Substitutions in a nanobody against a Bacillales ABM domain-containing protein

The target is an ABM domain-containing protein from Bacillales: MTNLVNNAILKAKAGHEEQLKAELVKMLEPSRNESGCIQYTLHESIEPGVFVFYEIWEDEAALEFHMNTPHFKSYRENIASLVDSREAFRLHKVEQ

The starting nanobody, numbered sequentially along its chain: QVQLVETGGGLVQPGGSLRLSCTASGFPFGKHGMNWVRQAPGKGLEWLSRIFAHSGPTKYADSVKGRFTISRDNAKNTLYLQMNSLQPDDTAVYFCARRGPPSPGDLEALDSWGQGTQVTVSS

All structures and effects on binding described here are computed, not measured.

Round 1 tests Gly105Asn in the nanobody's CDR3, where the glycine only grazes target Asn33 and Ser35. The substitution is predicted to be neutral, and the starting design remains the parent. The asparagine is just as loosely engaged. Nearby, binder Arg99 gains a hydrogen bond to target Ser35 while binder Ser103 loses one, changes that may cancel.

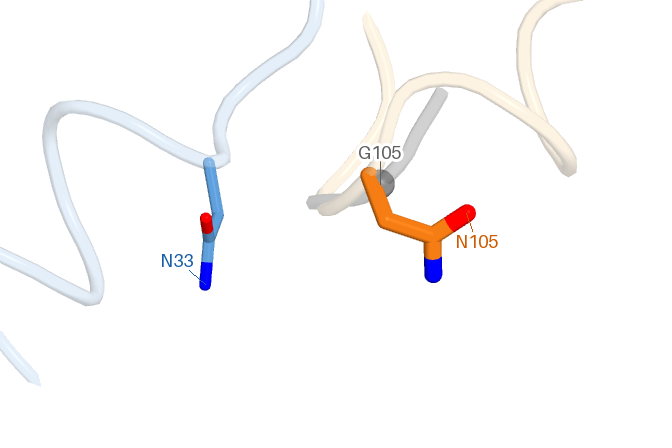
Gly105Asn beside target Asn33, with the old side chain gray, the new one orange and the target blue. The close-ups each come from a single predicted structure, whose polar contacts are dashed; the text follows the consensus of the predictions, so the two can differ.

Round 2 makes Ala53Lys in CDR2, at an alanine that lightly touches target Glu58. This is expected to enhance affinity, and the variant becomes the parent. Lys53 forms a salt bridge with target Asp59, probably because its long, positive side chain reaches a carboxylate that alanine cannot use. Binder Arg50 and Arg99 also gain hydrogen bonds to the backbone of target Cys37 and Ser35, respectively, and binder Phe52 replaces Arg50 in packing against Ser35.

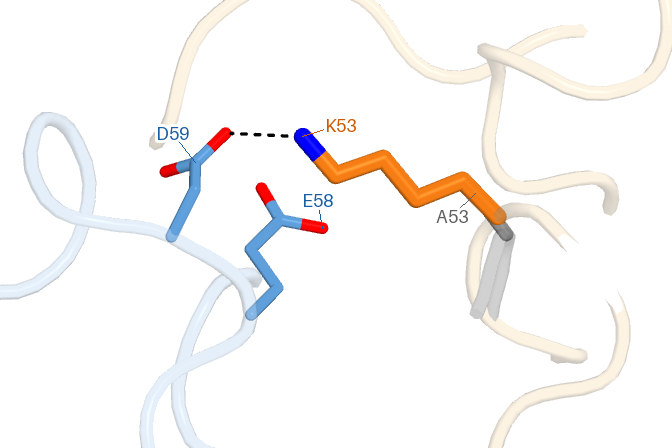
Ala53Lys with target Glu58 and Asp59.

Round 3 tries Ser103Ile in CDR3. The serine hydrogen-bonds to target Ser35 through both its backbone and its hydroxyl. The result is a large predicted loss, and the parent is kept. No reliable bound arrangement emerges, so new contacts cannot be read. A side chain branched so close to the backbone may disturb the loop's approach to Ser35.

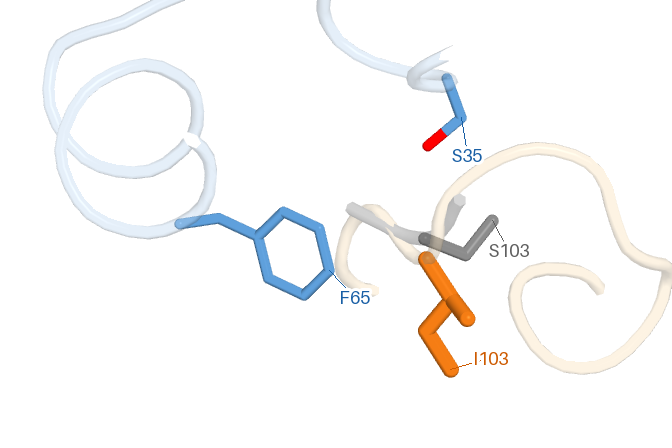
Ser103Ile with target Ser35 and Phe65.

Round 4 puts Ser103Lys in place of the same partner of target Ser35. Predicted binding hardly changes, so serine stays. Lysine gives up the hydroxyl's hydrogen bond but preserves those made by the backbone. This suggests that the hydroxyl is dispensable and that a flexible, unbranched chain can bend out of the way.

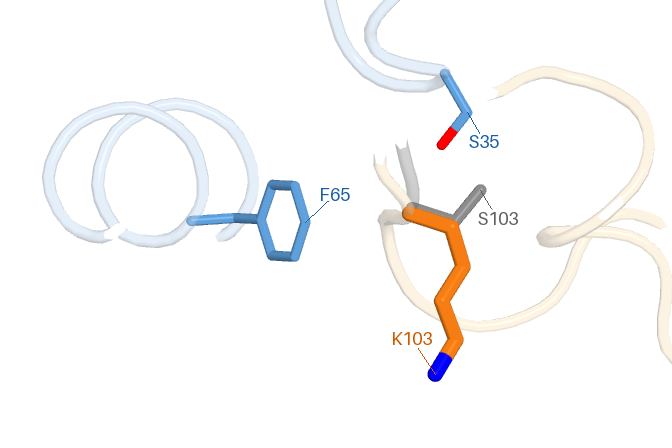
Ser103Lys with target Ser35 and Phe65.

Round 5 moves to Pro104Ser in CDR3. The proline rests against target Phe65 and shares a backbone hydrogen bond with target Glu34. The modelled interaction is about as strong as before, and the parent is unchanged. Ser104 only skims target Asn33, Glu34, Ser35 and Phe65, and binder Ser103 loses its side-chain bond to Ser35. The proline's contacts appear to contribute little.

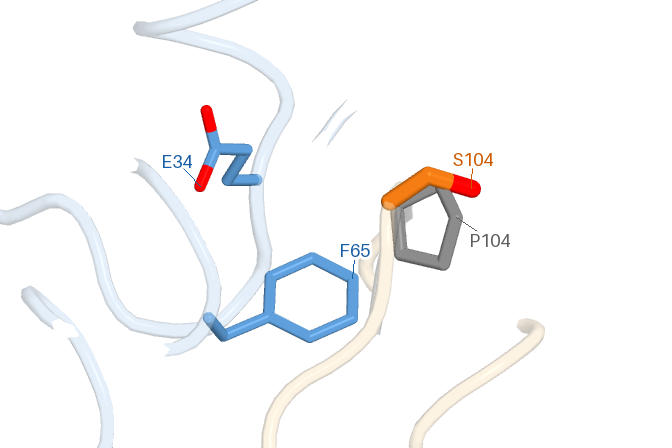
Pro104Ser with target Glu34 and Phe65.

Round 6 introduces Ala109His further along CDR3, where alanine has only marginal contact with target Ser35. It is predicted to be neutral and is not carried forward. The histidine finds no stable partner, which suggests a peripheral position. Binder Arg50 and Pro104 lose hydrogen bonds to the target backbone while Arg50 regains packing on Ser35, with no evident net cost.

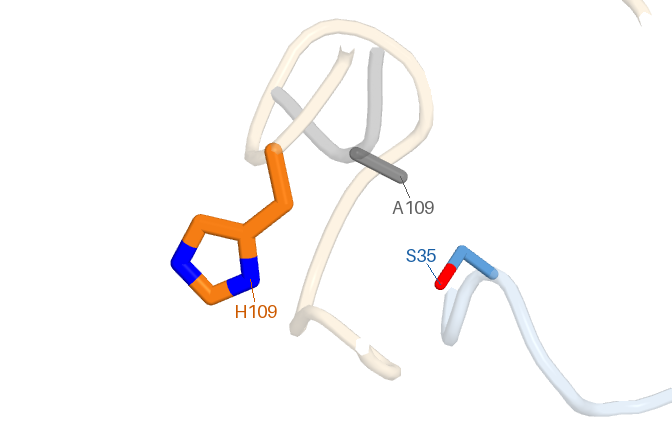
Ala109His with target Ser35.

Round 7 tests Pro102Asp, at a CDR3 proline lying against Ala62 and Phe65 of a target helix. Affinity is expected to fall sharply, and proline is retained. The variant cannot be placed on the target with confidence. A carboxylate probably suits this nonpolar patch poorly, especially with target Glu58 nearby, and the loop may also need proline's rigidity.

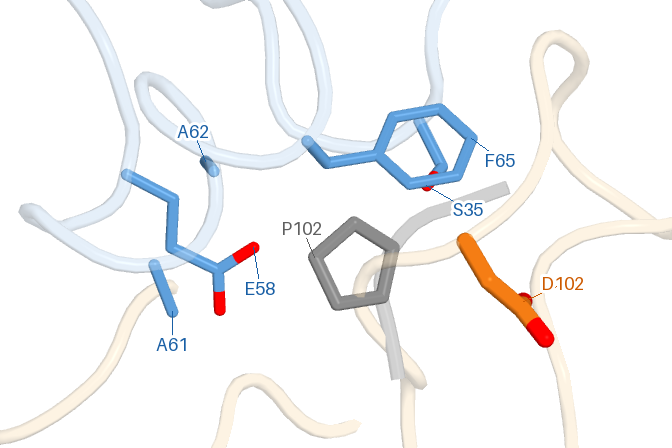
Pro102Asp with target Ser35, Glu58, Ala61, Ala62 and Phe65.

Round 8 makes Arg99Tyr in CDR3. The arginine forms a salt bridge with target Glu58, and both packs against target Ser35 and hydrogen-bonds to its backbone. The substitution is predicted to be strongly deleterious and is dropped. There is no dependable model of the complex, but tyrosine lacks the positive charge, so loss of the pairing with Glu58 is a likely cause.

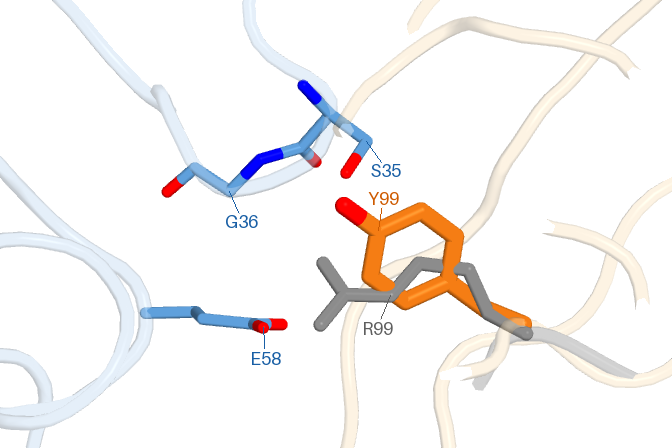
Arg99Tyr laid onto the parent's pose, with target Ser35, Gly36 and Glu58.

Round 9 tries Ser103Val, again replacing the serine that hydrogen-bonds to target Ser35. The modelled interaction gets much weaker, and the parent stands. The binding geometry is left uncertain. Valine is smaller than the tolerated lysine but shares isoleucine's branched beta carbon, which points to shape near the backbone more than overall size.

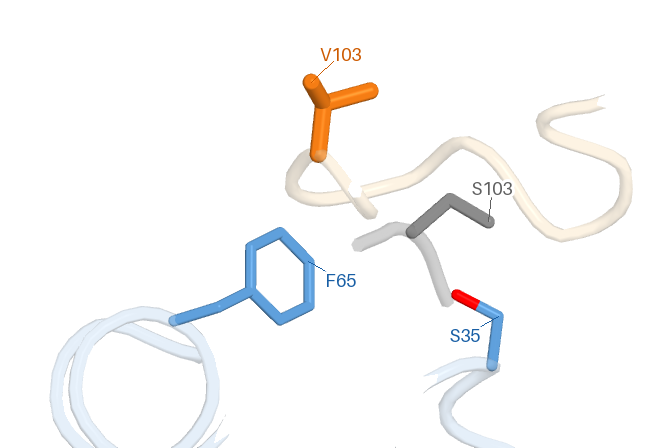
Ser103Val laid onto the parent's pose, with target Ser35 and Phe65.

Round 10 turns to Phe52Glu in CDR2. The aromatic ring lies across target Ser35, Gly36, Cys37, Ile38 and Glu58. This change is predicted to weaken binding severely, so phenylalanine stays. No trustworthy complex results. Glutamate presumably gives up the ring's broad packing surface while bringing a negative charge close to Glu58.

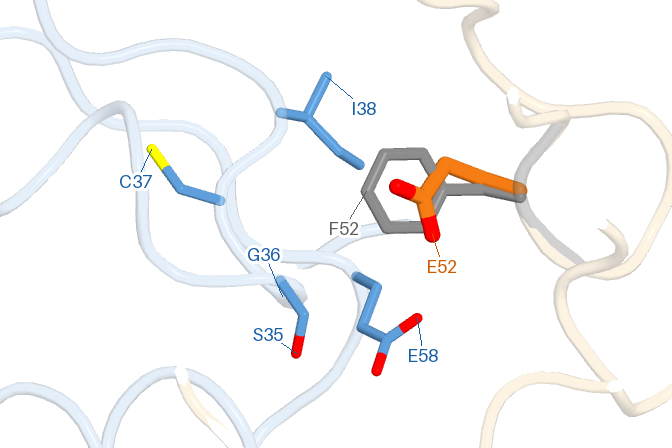
Phe52Glu laid onto the parent's pose, with target Ser35, Gly36, Cys37, Ile38 and Glu58.

Round 11 tests Ser103Asn, exchanging the hydroxyl that bonds to target Ser35 for an amide. A large predicted loss follows, and the substitution is discarded. The nanobody has no convincing placement, so polarity alone seems insufficient here. Asparagine branches one carbon further out than valine and may still crowd the loop.

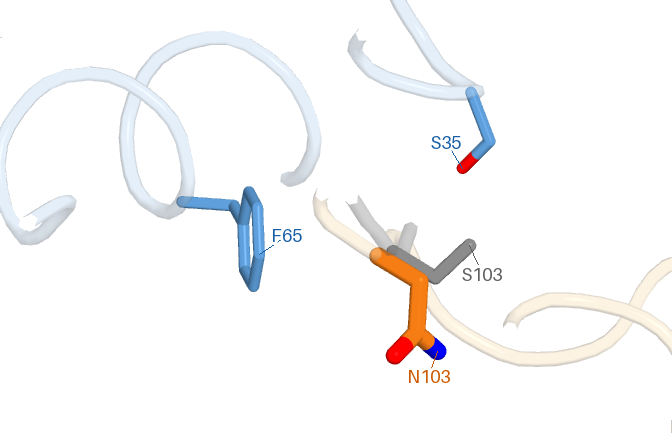
Ser103Asn with target Ser35 and Phe65.

Round 12 places Pro102Trp at the proline that contacts target Ala62 and Phe65. It is expected to reduce affinity greatly, and the parent is kept. The bound geometry is too uncertain to interpret. Since both a small acid and a large aromatic fare badly, this position probably depends on proline's compact shape or its restraint of the backbone.

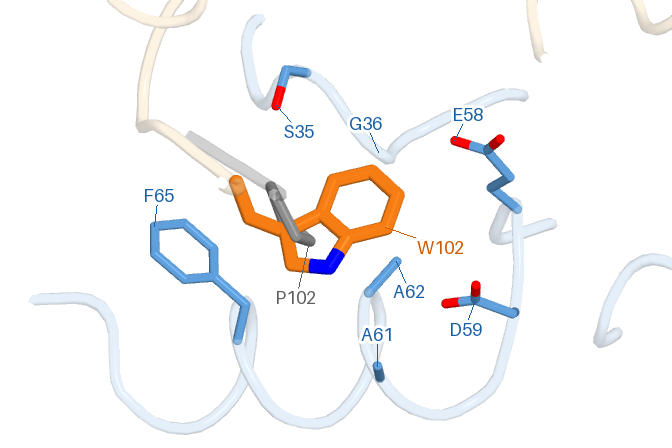
Pro102Trp with target residues including Ser35, Glu58, Ala62 and Phe65.

Round 13 makes Ser103Gly, removing the side chain and with it the hydroxyl that contacts target Ser35. The change is predicted to be beneficial, and Ala53Lys+Ser103Gly becomes the parent. Gly103 keeps the backbone hydrogen bonds to Ser35, although binder Arg99 stops packing on that residue and binder Pro104 loses its bond to target Glu34. No added contact explains the gain. Glycine may let the loop adopt its bound shape with less strain, consistent with the poor showing of branched residues.

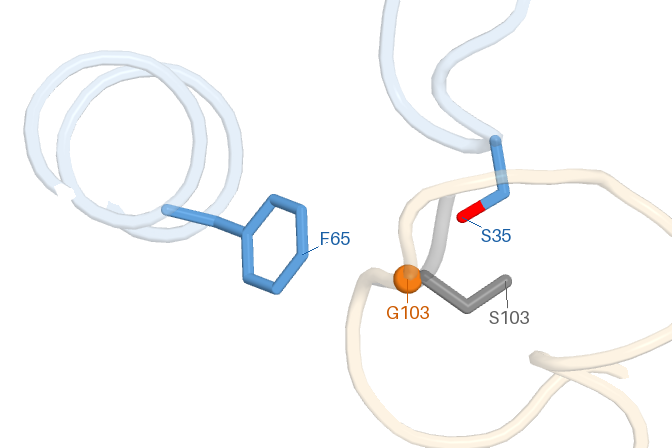
Ser103Gly with target Ser35 and Phe65.

Round 14 tries Pro104Gln, where the proline still leans on target Phe65. The modelled interaction gets weaker, and proline is retained. Glutamine hydrogen-bonds to the backbone of target Pro30, but the Phe65 packing goes. Binder Arg50 also loses its bonds to target Ser35 and Cys37, and binder Phe52 its packing on Ser35. As serine was tolerated here, the cost may come from the longer side chain shifting the interface more than from losing proline.

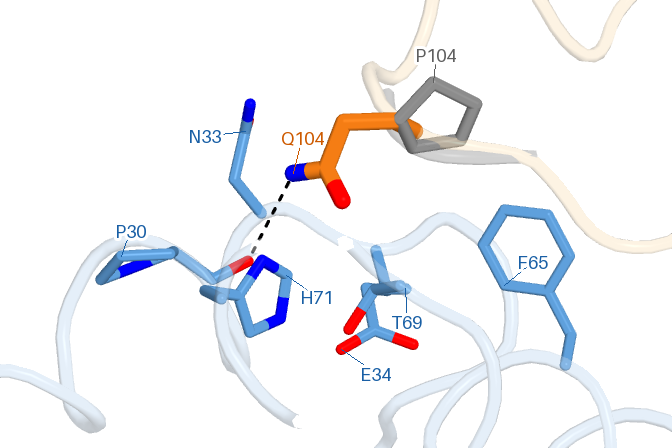
Pro104Gln with target Pro30, Asn33, Glu34, Phe65, Thr69 and His71.

Round 15 tests Lys53Asn, at the CDR2 lysine paired with target Asp59. It is predicted to weaken binding greatly, so lysine stays. Asn53 merely brushes target Met1, Asn3 and Glu58. The salt bridge disappears, along with binder Phe52's packing on target Ser35 and binder Arg99's hydrogen bond to it. As with alanine, a short, neutral side chain apparently cannot replace lysine's reach and charge.

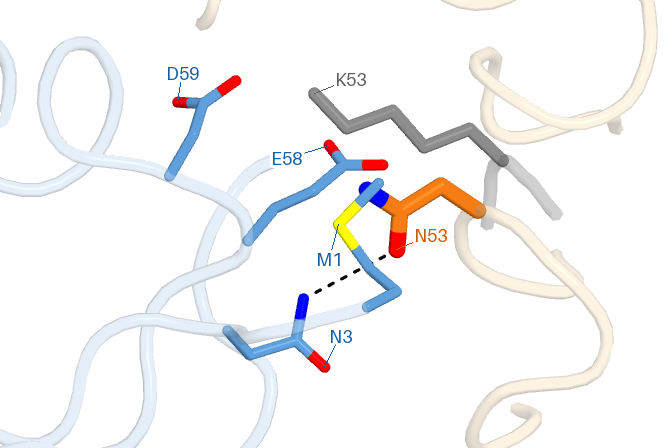
Lys53Asn with target Met1, Asn3, Glu58 and Asp59.

Round 16 applies Gly105Asn to the current parent, whose glycine sits in faint contact with target Asn33, Glu34 and Ser35. This time there is a predicted gain, and the substitution is kept. Asn105 touches the same residues just as lightly, so its own contacts do not explain the result, but binder Arg99 recovers its packing against Ser35. The contrast with round 1 suggests an indirect effect on the loop that depends on Lys53, Gly103 or both.

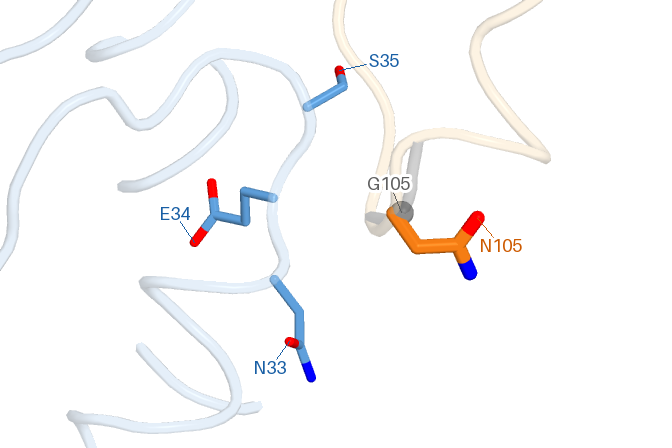
Gly105Asn with target Asn33, Glu34 and Ser35.

The best design overall is Ala53Lys+Ser103Gly+Gly105Asn. It is predicted to bind far more strongly than the starting nanobody, with moderate confidence in the modelled interface.

Its sequence is: QVQLVETGGGLVQPGGSLRLSCTASGFPFGKHGMNWVRQAPGKGLEWLSRIFKHSGPTKYADSVKGRFTISRDNAKNTLYLQMNSLQPDDTAVYFCARRGPPGPNDLEALDSWGQGTQVTVSS

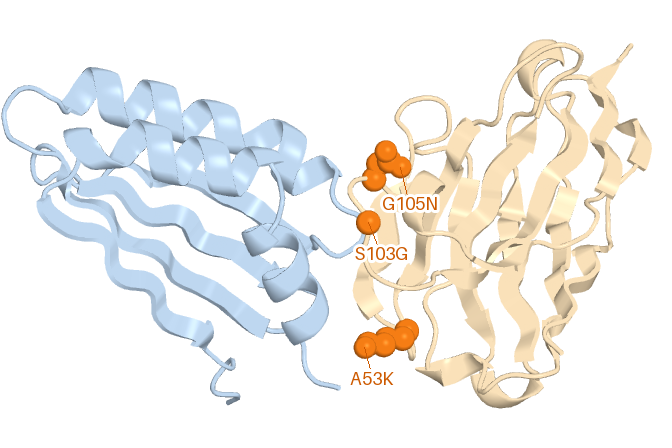
The final complex, with the target pale blue, the binder pale orange and side chains that differ from the start as orange spheres.

The predictions favor a binder that grips the target loop around Ser35 and sets positive charges against target Glu58 and Asp59, here through binder Arg99 and Lys53. They favor an aromatic ring at binder position 52, spread over that loop and target Ile38, and a compact proline at 102 against the target helix at Ala61, Ala62 and Phe65. Binder position 103 works through its backbone and does best as glycine, while asparagine at 105 helps only in the design already carrying Lys53 and Gly103. Binder Arg50 and Lys59 hydrogen-bond to the target backbone, and binder His54 and Pro57 pack against target Met1 and Ile38, though none of these binder positions was varied.

On the binder, the predictions argue against removing the positive charge at 53 or 99, placing an acid at 52 or 102, putting a bulky ring at 102, using a side chain that branches near the backbone at 103, or introducing glutamine at 104.